Mutating a nanobody against a glutaredoxin-dependent peroxiredoxin

The target, a glutaredoxin-dependent peroxiredoxin from Mesangiospermae: MAPIGVGDTLPDGQVGWFDEEDKLQQVSIHGLAAGKKVVLFGVPGAFTPTCSNQHVPGFINQAEQLKAKGVDDILLISVNDPFVMKAWAKTYPENKHVKFLADGLGTYTKALGLELDLSEKGLGIRSR

The starting nanobody, numbered sequentially along its chain: EVQLLESGGGEVQPGGSLRLSCAASGFTFSDYGMSWYRQAPGKQREWVSTIRRSGSTDYAESVKGRFTISRDNAKNTLYLQMSSLRAEDTAVYYCAKSVLNIGGGGWIIKYYEYWGQGTLVTVKP

This is the structural model for those sequences.
């Protein structure tokens, strides 16, 4: 499956997350992005060293600037279940703006064309 | 400046048909995916259909088999052919231009949409 590219449209898909009332929700990507400016970024998996120590803190630190430039939502997607994503998000108490979304079956990552087979490392099918 | 001007809305009886148009200017129309959204009174705006640069299409489940999205790149015009209309299809319909950029070594997707002013479709009870 070809990776999503410049000029493509964002495919729809279902992702999971715990809302502000700590309720598990399934939401559509089109529902989250409709009528908005969004930044979507992916990681191979929650708690992996480079993602946890560099990429996610980078977005958290820049989130205020992105929102000031008109970005409505900042969406992190990972091939993990929503309980793992909730626990991972709690390790960043400074985070105010990044929504940690669970693509637990990896189906949205596949729709984006961003799958990476990490089975040799014991991680299964994840994202690039 | 991106401009999107919807037209073709009106009143129709259940089971009827309408064709919506969206005249686009201010950008290279053929380089972008285009979408239709709708918003019924008191409800959130919902996605209806998308046509990609390639011409491939997707539809919301609620409109599959009844609505057809198309584009004419020579006329810079997006269309939505609606048939078998139902009361629940009553809404303001919006044309949208999608912008998708890739950054950060391919891991970052920046996505936004530009919107038209909308055209009202009313399906009479």
């Amino acid at each position: 499956m070809a990776p999503i590219g410049v000029g493509d449209t964002l495919p729809d898909g279902q992702v999971g997350w715990f809302d502000e009332e700590d309720k598990l929700q399934q939401v559509s990507i089109h529902g989250l992005a409709a009528g908005k400016k969004v930044v979507l970024f992916g990681v191979p998996g929650a708690f992996t060293p480079t993602c946890s120590n560099q990429h996610v803190p980078g977005f958290i630190n820049q989130a205020e600037q992105l929102k000031a430039k008109g970005v409505d939502d900042i969406l992190l997607i990972s091939v993990n279940d929503p309980f793992v994503m909730k626990a991972w998000a709690k390790t960043y108490p400074e985070n105010k703006h990044v929504k940690f979304l669970a693509d637990g079956l990896g189906t949205y990552t596949k729709a984006l064309g961003l799958e990476l087979d990490l089975s040799e490392k014991g991680l299964g099918i994840r994202s690039r | 400046e991106v401009q999107l001007l919807e037209s073709g809305g009106g009143e129709v009886q259940p089971g009827g048909s309408l064709r919506l148009s969206c005249a686009a200017s201010g950008f290279t129309f053929s380089d972008y995916g285009m979408s239709w959204y709708r918003q019924a009174p008191g409800k959130q705006r919902e996605w209806v259909s998308t046509i990609r640069r390639s011409g491939s299409t997707d539809y919301a489940e609620s409109v599959k088999g009844r609505f057809t999205i198309s584009r004419d790149n020579a006329k810079n015009t997006l269309y939505l052919q609606m048939s078998s209309l139902r009361a629940e299809d009553t809404a303001v319909y919006y044309c949208a231009k999608s912008v998708l950029n890739i950054g950060g070594g391919g891991w970052i997707i920046k996505y936004y949409e530009y919107w038209g002013q909308g055209t009202l479709v009313t399906v009479k009870p």

Every structure and binding change here is a computational prediction, not a laboratory observation.

1. Problem: Is the Y32L/Y111F/E113Y candidate predicted to bind more poorly than the starting nanobody, our first reference? Solution: Yes, it is. In the reference, Y32 grazes target G7, Y111 lies against target L10, A33 and V38, and E113 hydrogen-bonds to the backbone of target G35. The candidate cannot be placed reliably, so no contacts single out a culprit. The reference stays.

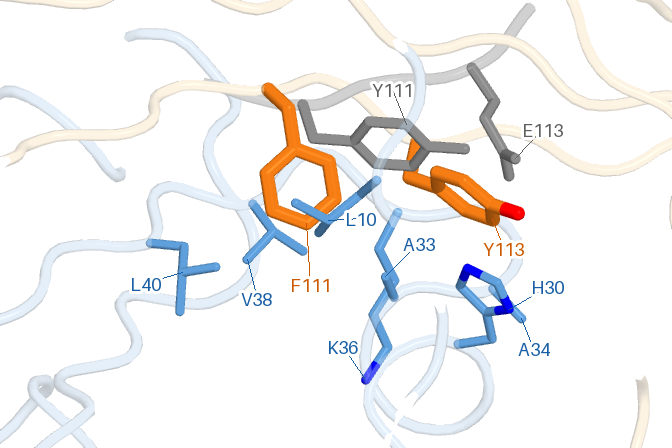
Y111F/E113Y near target L10, A33 and V38, with old side chains in gray, new ones in orange and target residues in blue. Throughout, dashed lines are the polar contacts of just the one model drawn; the description keeps to bonds found in a majority of the models.

2. Problem: Does L100Y/K110V help or hurt? Solution: It hurts predicted binding and is dropped. In the binder's CDR3 loop, L100 nestles among target I4, D8, T9 and L10, while K110 only brushes target V38 and V39. Tyrosine may be too bulky for the leucine's place, but with paired mutations and no dependable pose, that is a guess.

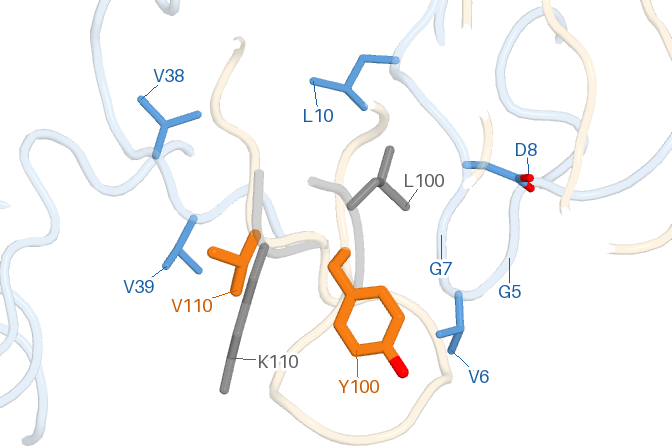
L100Y/K110V beside target G7, D8, L10, V38 and V39.

3. Problem: Could L100H/G106P/I108L give the binder a tighter hold? Solution: No, the modelled hold is looser, and the reference stands. Within CDR3, histidine brings polarity to L100's site by target I4 and L10, proline stiffens the backbone near target L114, and leucine reshapes the side chain meeting target F59. Any of these could matter, and no trustworthy pose emerges to separate them.

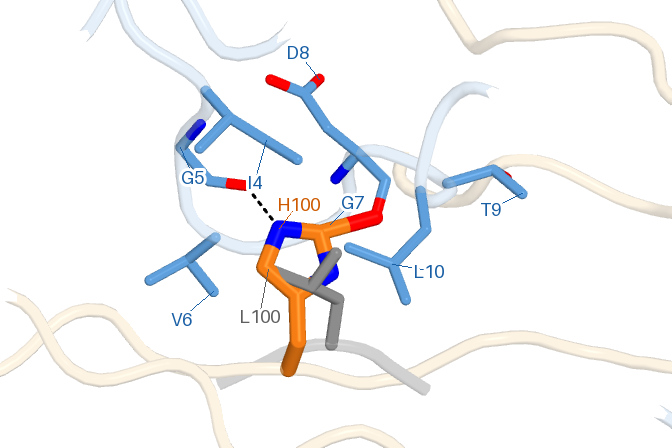
L100H among target I4, D8, T9 and L10.

4. Problem: Does Y32A improve affinity for the target? Solution: Yes, predicted affinity improves, and this candidate becomes the reference. The CDR1 residue only skims target G7, whether tyrosine or alanine. Elsewhere, binder S98 gains contact with target T9, while binder I102 leaves target I4 and binder E113 loses its hydrogen bond to target G35. These shifts do not explain the gain, though removing a large, little-used ring may let neighboring loops settle.

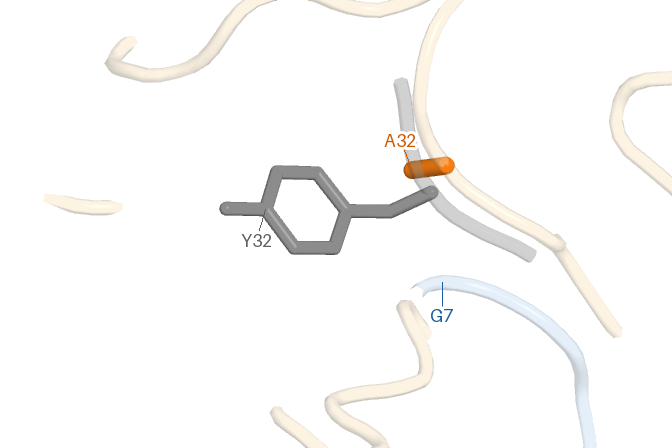
Y32A next to target G7.

5. Problem: Is T50Q/I108W/I109N a gain, a loss or neutral for binding? Solution: A large predicted loss, so nothing is kept. Binder T50 touches target T9, and binder I108 touches target F59. Binder I109 pairs its backbone with target L40 and rests against target L40 and L112. Polar asparagine seems ill suited to those leucines, but the new pose is uncertain, and the larger residues at 50 and 108 may share the blame.

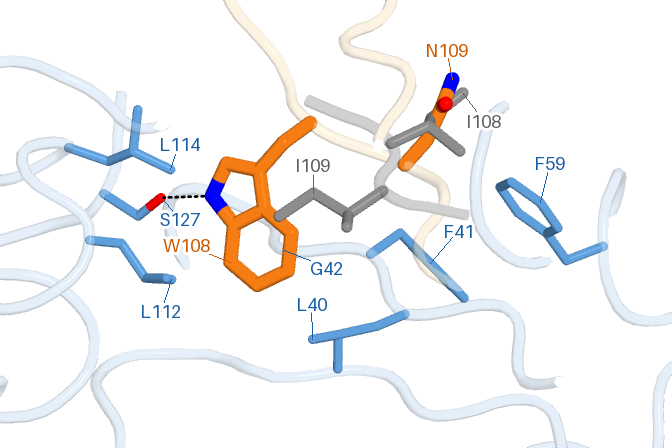
I108W/I109N with target L40, F59 and L112.

6. Problem: Is T50S/L100I/W107F worth pursuing? Solution: Yes, it is predicted to bind better and becomes the reference. In CDR2, S50 keeps the contact with target T9. Binder I100 touches target I4, D8 and T9, giving up target L10 and the backbone bond to target G7. Binder W107 reaches target F41, G42, I77, L112, L114 and R128, whereas F107 holds only F41 in this model. Thinner contacts do not account for the gain, and no mutation can claim it alone.

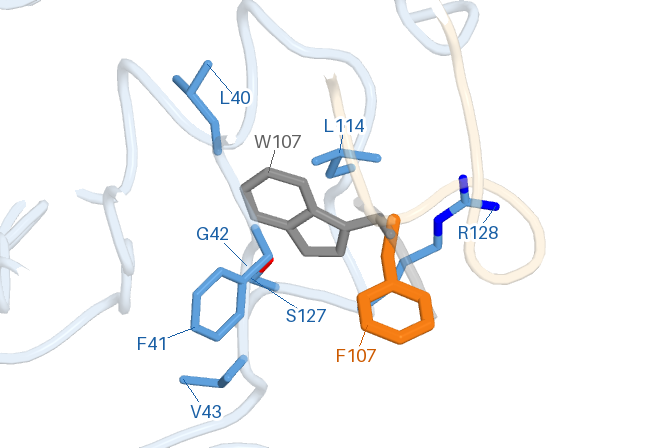
W107F near target F41, G42, L114 and R128.

7. Problem: Is I100R/I102D expected to bind more poorly than the reference? Solution: Yes, far more poorly, and it is set aside. Both CDR3 isoleucines lean on target I4, and I100 also meets target D8 and T9. Arginine might seem a partner for that aspartate, but no reliable pose forms. Putting charges against a nonpolar side chain probably costs too much.

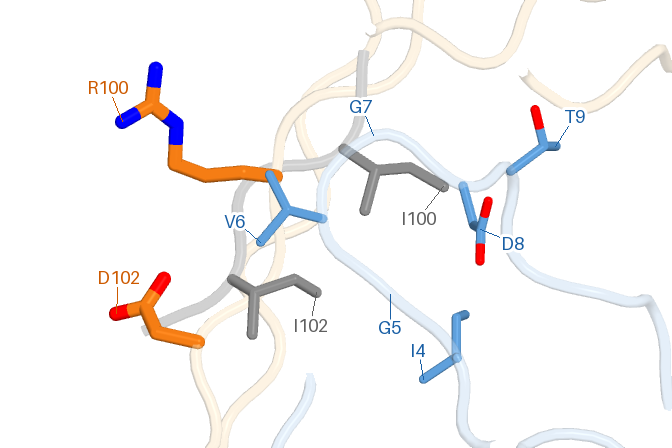
I100R/I102D beside target I4, D8 and T9.

8. Problem: Does I100L/I108N help or hurt? Solution: It helps predicted binding, giving a new reference. Restored binder L100 regains the backbone bond to target G7, and binder position 108 trades target F59 for F41. Binder R53 gains a hydrogen bond to the backbone of target V6, binder I102 touches that valine, and binder F107 reaches target I77. Leucine may seat the loop better, although asparagine could contribute as much.

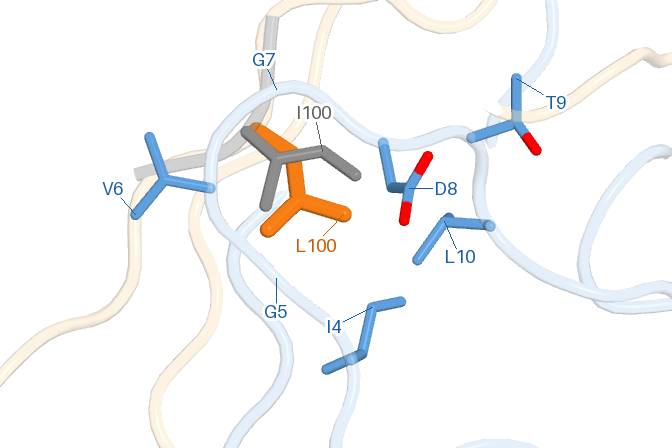
I100L with target I4, V6, G7 and D8.

9. Problem: Could G33R/N108M/Y111T tighten the hold? Solution: No, the computed hold is far looser, so the reference is unchanged. In CDR1, G33 makes a backbone bond with target G7. Binder N108 touches target F41, and binder Y111 covers target T9 and L10. Arginine may crowd the glycine's position, and threonine cannot fill a ring's space, but there is no credible pose to check either idea.

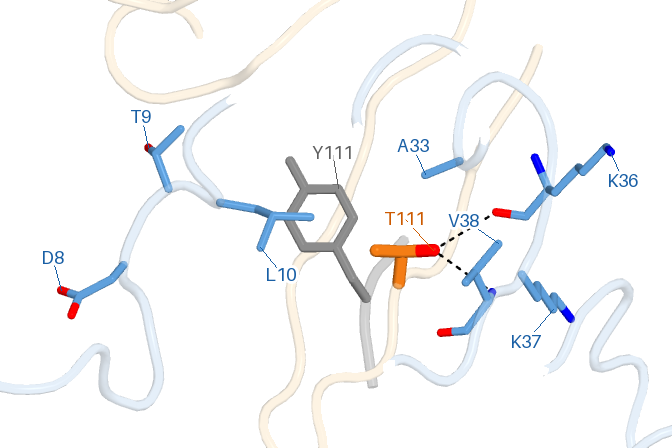
Y111T near target T9, L10 and V38.

10. Problem: Does R52Y/D58P improve affinity? Solution: No, predicted affinity drops, and both CDR2 mutations are discarded. Binder R52 contacts target D8, whereas Y52 shifts to target T9. Binder P58 loses the aspartate's faint touch on target P11 and D12. Binder S98 gains a hydrogen bond to target T9, but binder W47 and S50 slip off target D12 and T9, respectively. Removing a positive charge beside target D8 is one plausible cost, and proline's rigidity another.

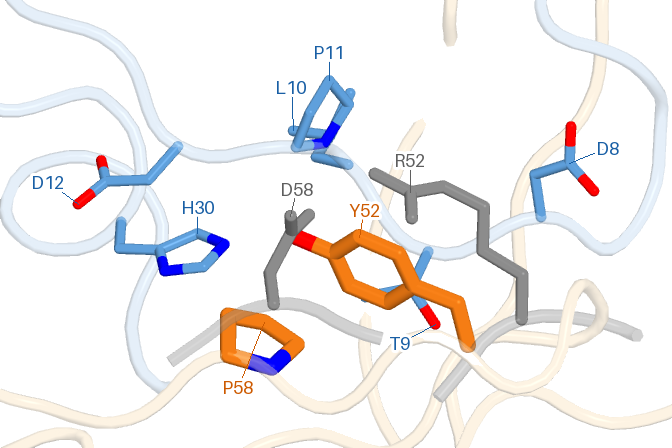
R52Y/D58P alongside target D8, T9, P11 and D12.

11. Problem: Does R52K/R53K/Y112A count as a gain, a loss or neutral? Solution: A predicted loss, leaving the reference in place. Binder K52 still meets target D8, and binder A112 still meets target K37. Binder K53 keeps the hydrogen bond to target V6 but loses arginine's salt bridge with target D8. That loss, or the smaller surface at 112, may outweigh gains such as binder Y111 reaching target A33.

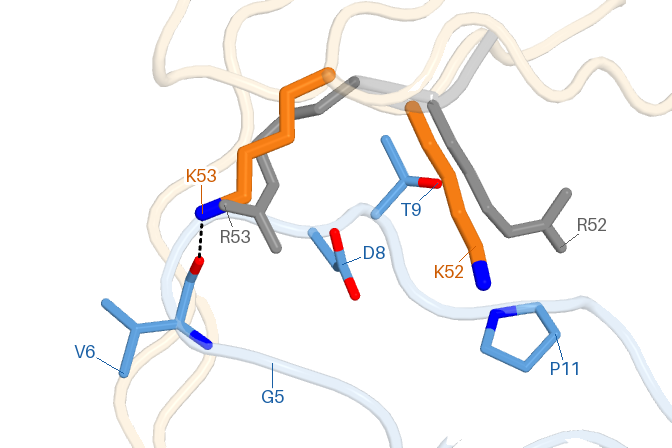
R52K/R53K near target V6, D8 and T9.

12. Problem: Is N108M/Y111L worth pursuing? Solution: No, it is predicted to bind far worse. Binder N108 sits against target F41, while binder Y111 lies over target T9 and L10 and pairs backbones with target V38. The candidate has no well-defined pose. Leucine may be a poor substitute for a flat ring, but N108M is also in candidate 9 and could contribute to both losses.

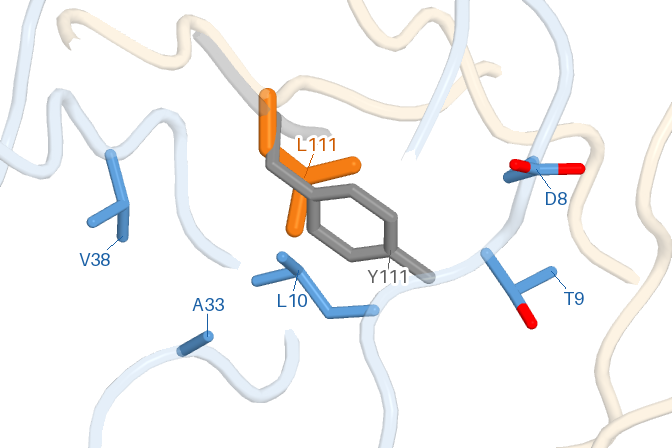
Y111L beside target T9, L10, A33 and V38.

13. Problem: Is G33Q predicted to bind more poorly than the reference? Solution: Yes, by a wide margin, so glycine stays. The glutamine hydrogen-bonds to target T9, but the backbone bond to target G7 disappears. Binder W47 leaves target D12 and H30, and binder S50 leaves target T9, despite some new CDR3 contacts. This lone mutation suggests that a long side chain here displaces the binder, which also fits the result with G33R.

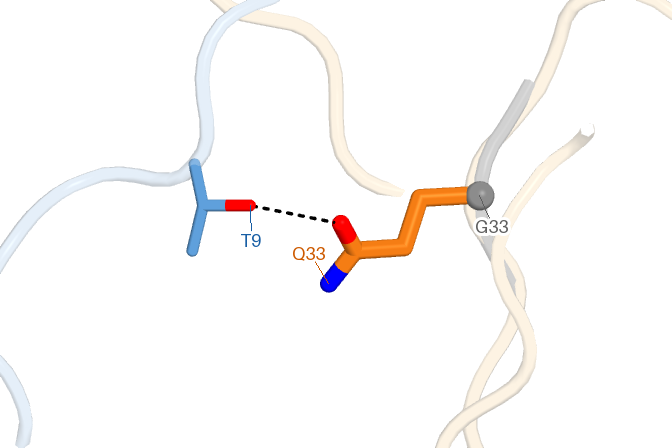
G33Q by target T9, with the old binder laid onto the new pose.

14. Problem: Does R53H/F107M/K110Q help or hurt? Solution: It hurts modelled binding and is not kept. Binder H53 bonds to target G7, replacing arginine's links to target V6 and D8. Binder F107 spans target L40, F41, G42, I77, L112, L114 and S127, of which M107 retains only G42 and L114. Binder Q110 touches target V39 as lysine does. Reduced hydrophobic coverage is a likely cost, though it is not isolated.

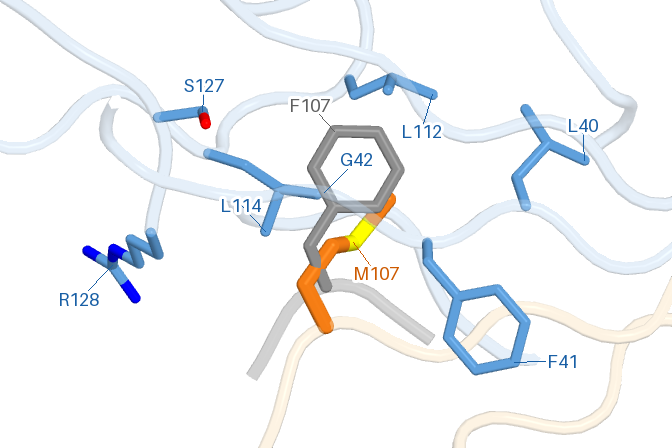
F107M among target L40, F41, G42, L112 and L114.

15. Problem: Could S50G/Y111V give a tighter hold? Solution: No, the predicted hold is much looser, and the reference remains. Binder G50 loses serine's contact with target T9. Binder V111 keeps target L10 and the backbone bond to target V38, but also lets go of T9, as does binder S98. Binder R53's salt bridge and L100's backbone bond vanish too. Trimming both side chains seems to undermine the fit along target G7 to T9.

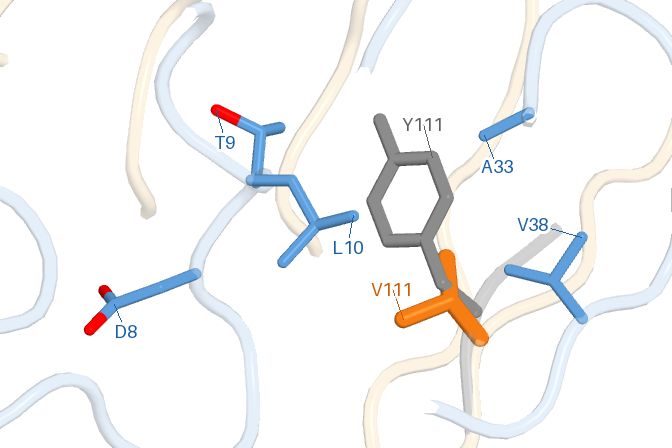
Y111V with target T9, L10 and V38.

16. Problem: Does S98D/K110L improve affinity? Solution: Yes, computed affinity improves, and both CDR3 mutations are kept. Binder D98 stays on target T9, while position 110 moves from target V39 to K37. Binder L100 gains target T9, and binder Y111 gains target A33. Binder R53 takes over from L100 in backbone bonding to target G7, losing its links to target V6 and D8. Removing a positive charge near target K37 may help, but the mutations are not tested separately.

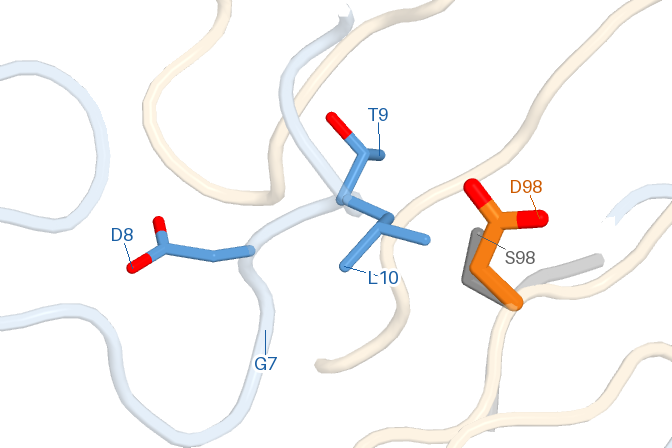
S98D near target G7, D8, T9 and L10.

Candidate 16 is the best design overall, carrying Y32A/T50S/S98D/W107F/I108N/K110L. It has a confidently modelled interface and is predicted to bind far better than the starting nanobody.

Its sequence: EVQLLESGGGEVQPGGSLRLSCAASGFTFSDAGMSWYRQAPGKQREWVSSIRRSGSTDYAESVKGRFTISRDNAKNTLYLQMSSLRAEDTAVYYCAKDVLNIGGGGFNILYYEYWGQGTLVTVKP

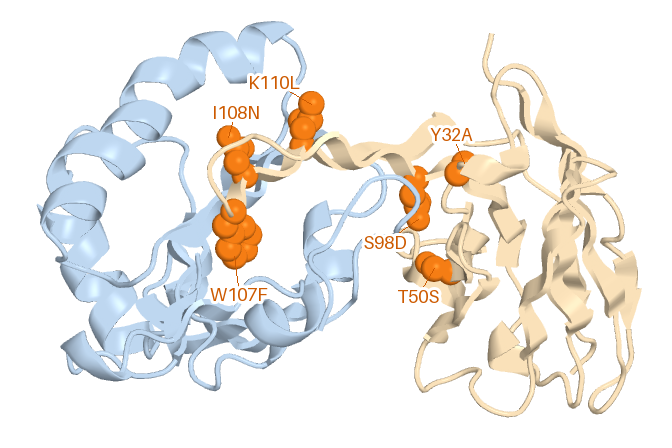
The final complex, with the target in pale blue, the binder in pale orange and side chains that differ from the start as orange spheres.

The predictions favor a binder whose CDR3 runs along the target's strand, with binder 107, 109 and 111 making backbone bonds to target G42, L40 and V38. The preferred side chains are phenylalanine at 107, against the hydrophobic patch around target F41, I77 and L114, isoleucine at 109, and tyrosine at 111, against target L10 and A33. Binder framework residues Y37, W47 and W115 add aromatic contacts, though none is varied.

Along target I4 to L10, the predictions favor a binder with leucine at 100, small residues at 32 and 50, glycine at 33 and arginines at 52 and 53, although R53's salt bridge is dispensable. Binder D98, N108 and L110 belong to favored combinations.

They disfavor a long side chain at binder 33, charges at 100 and 102, and smaller, nonaromatic residues at 111. Only Y32A and G33Q are tested alone, so the other preferences are inferences from mutations made together.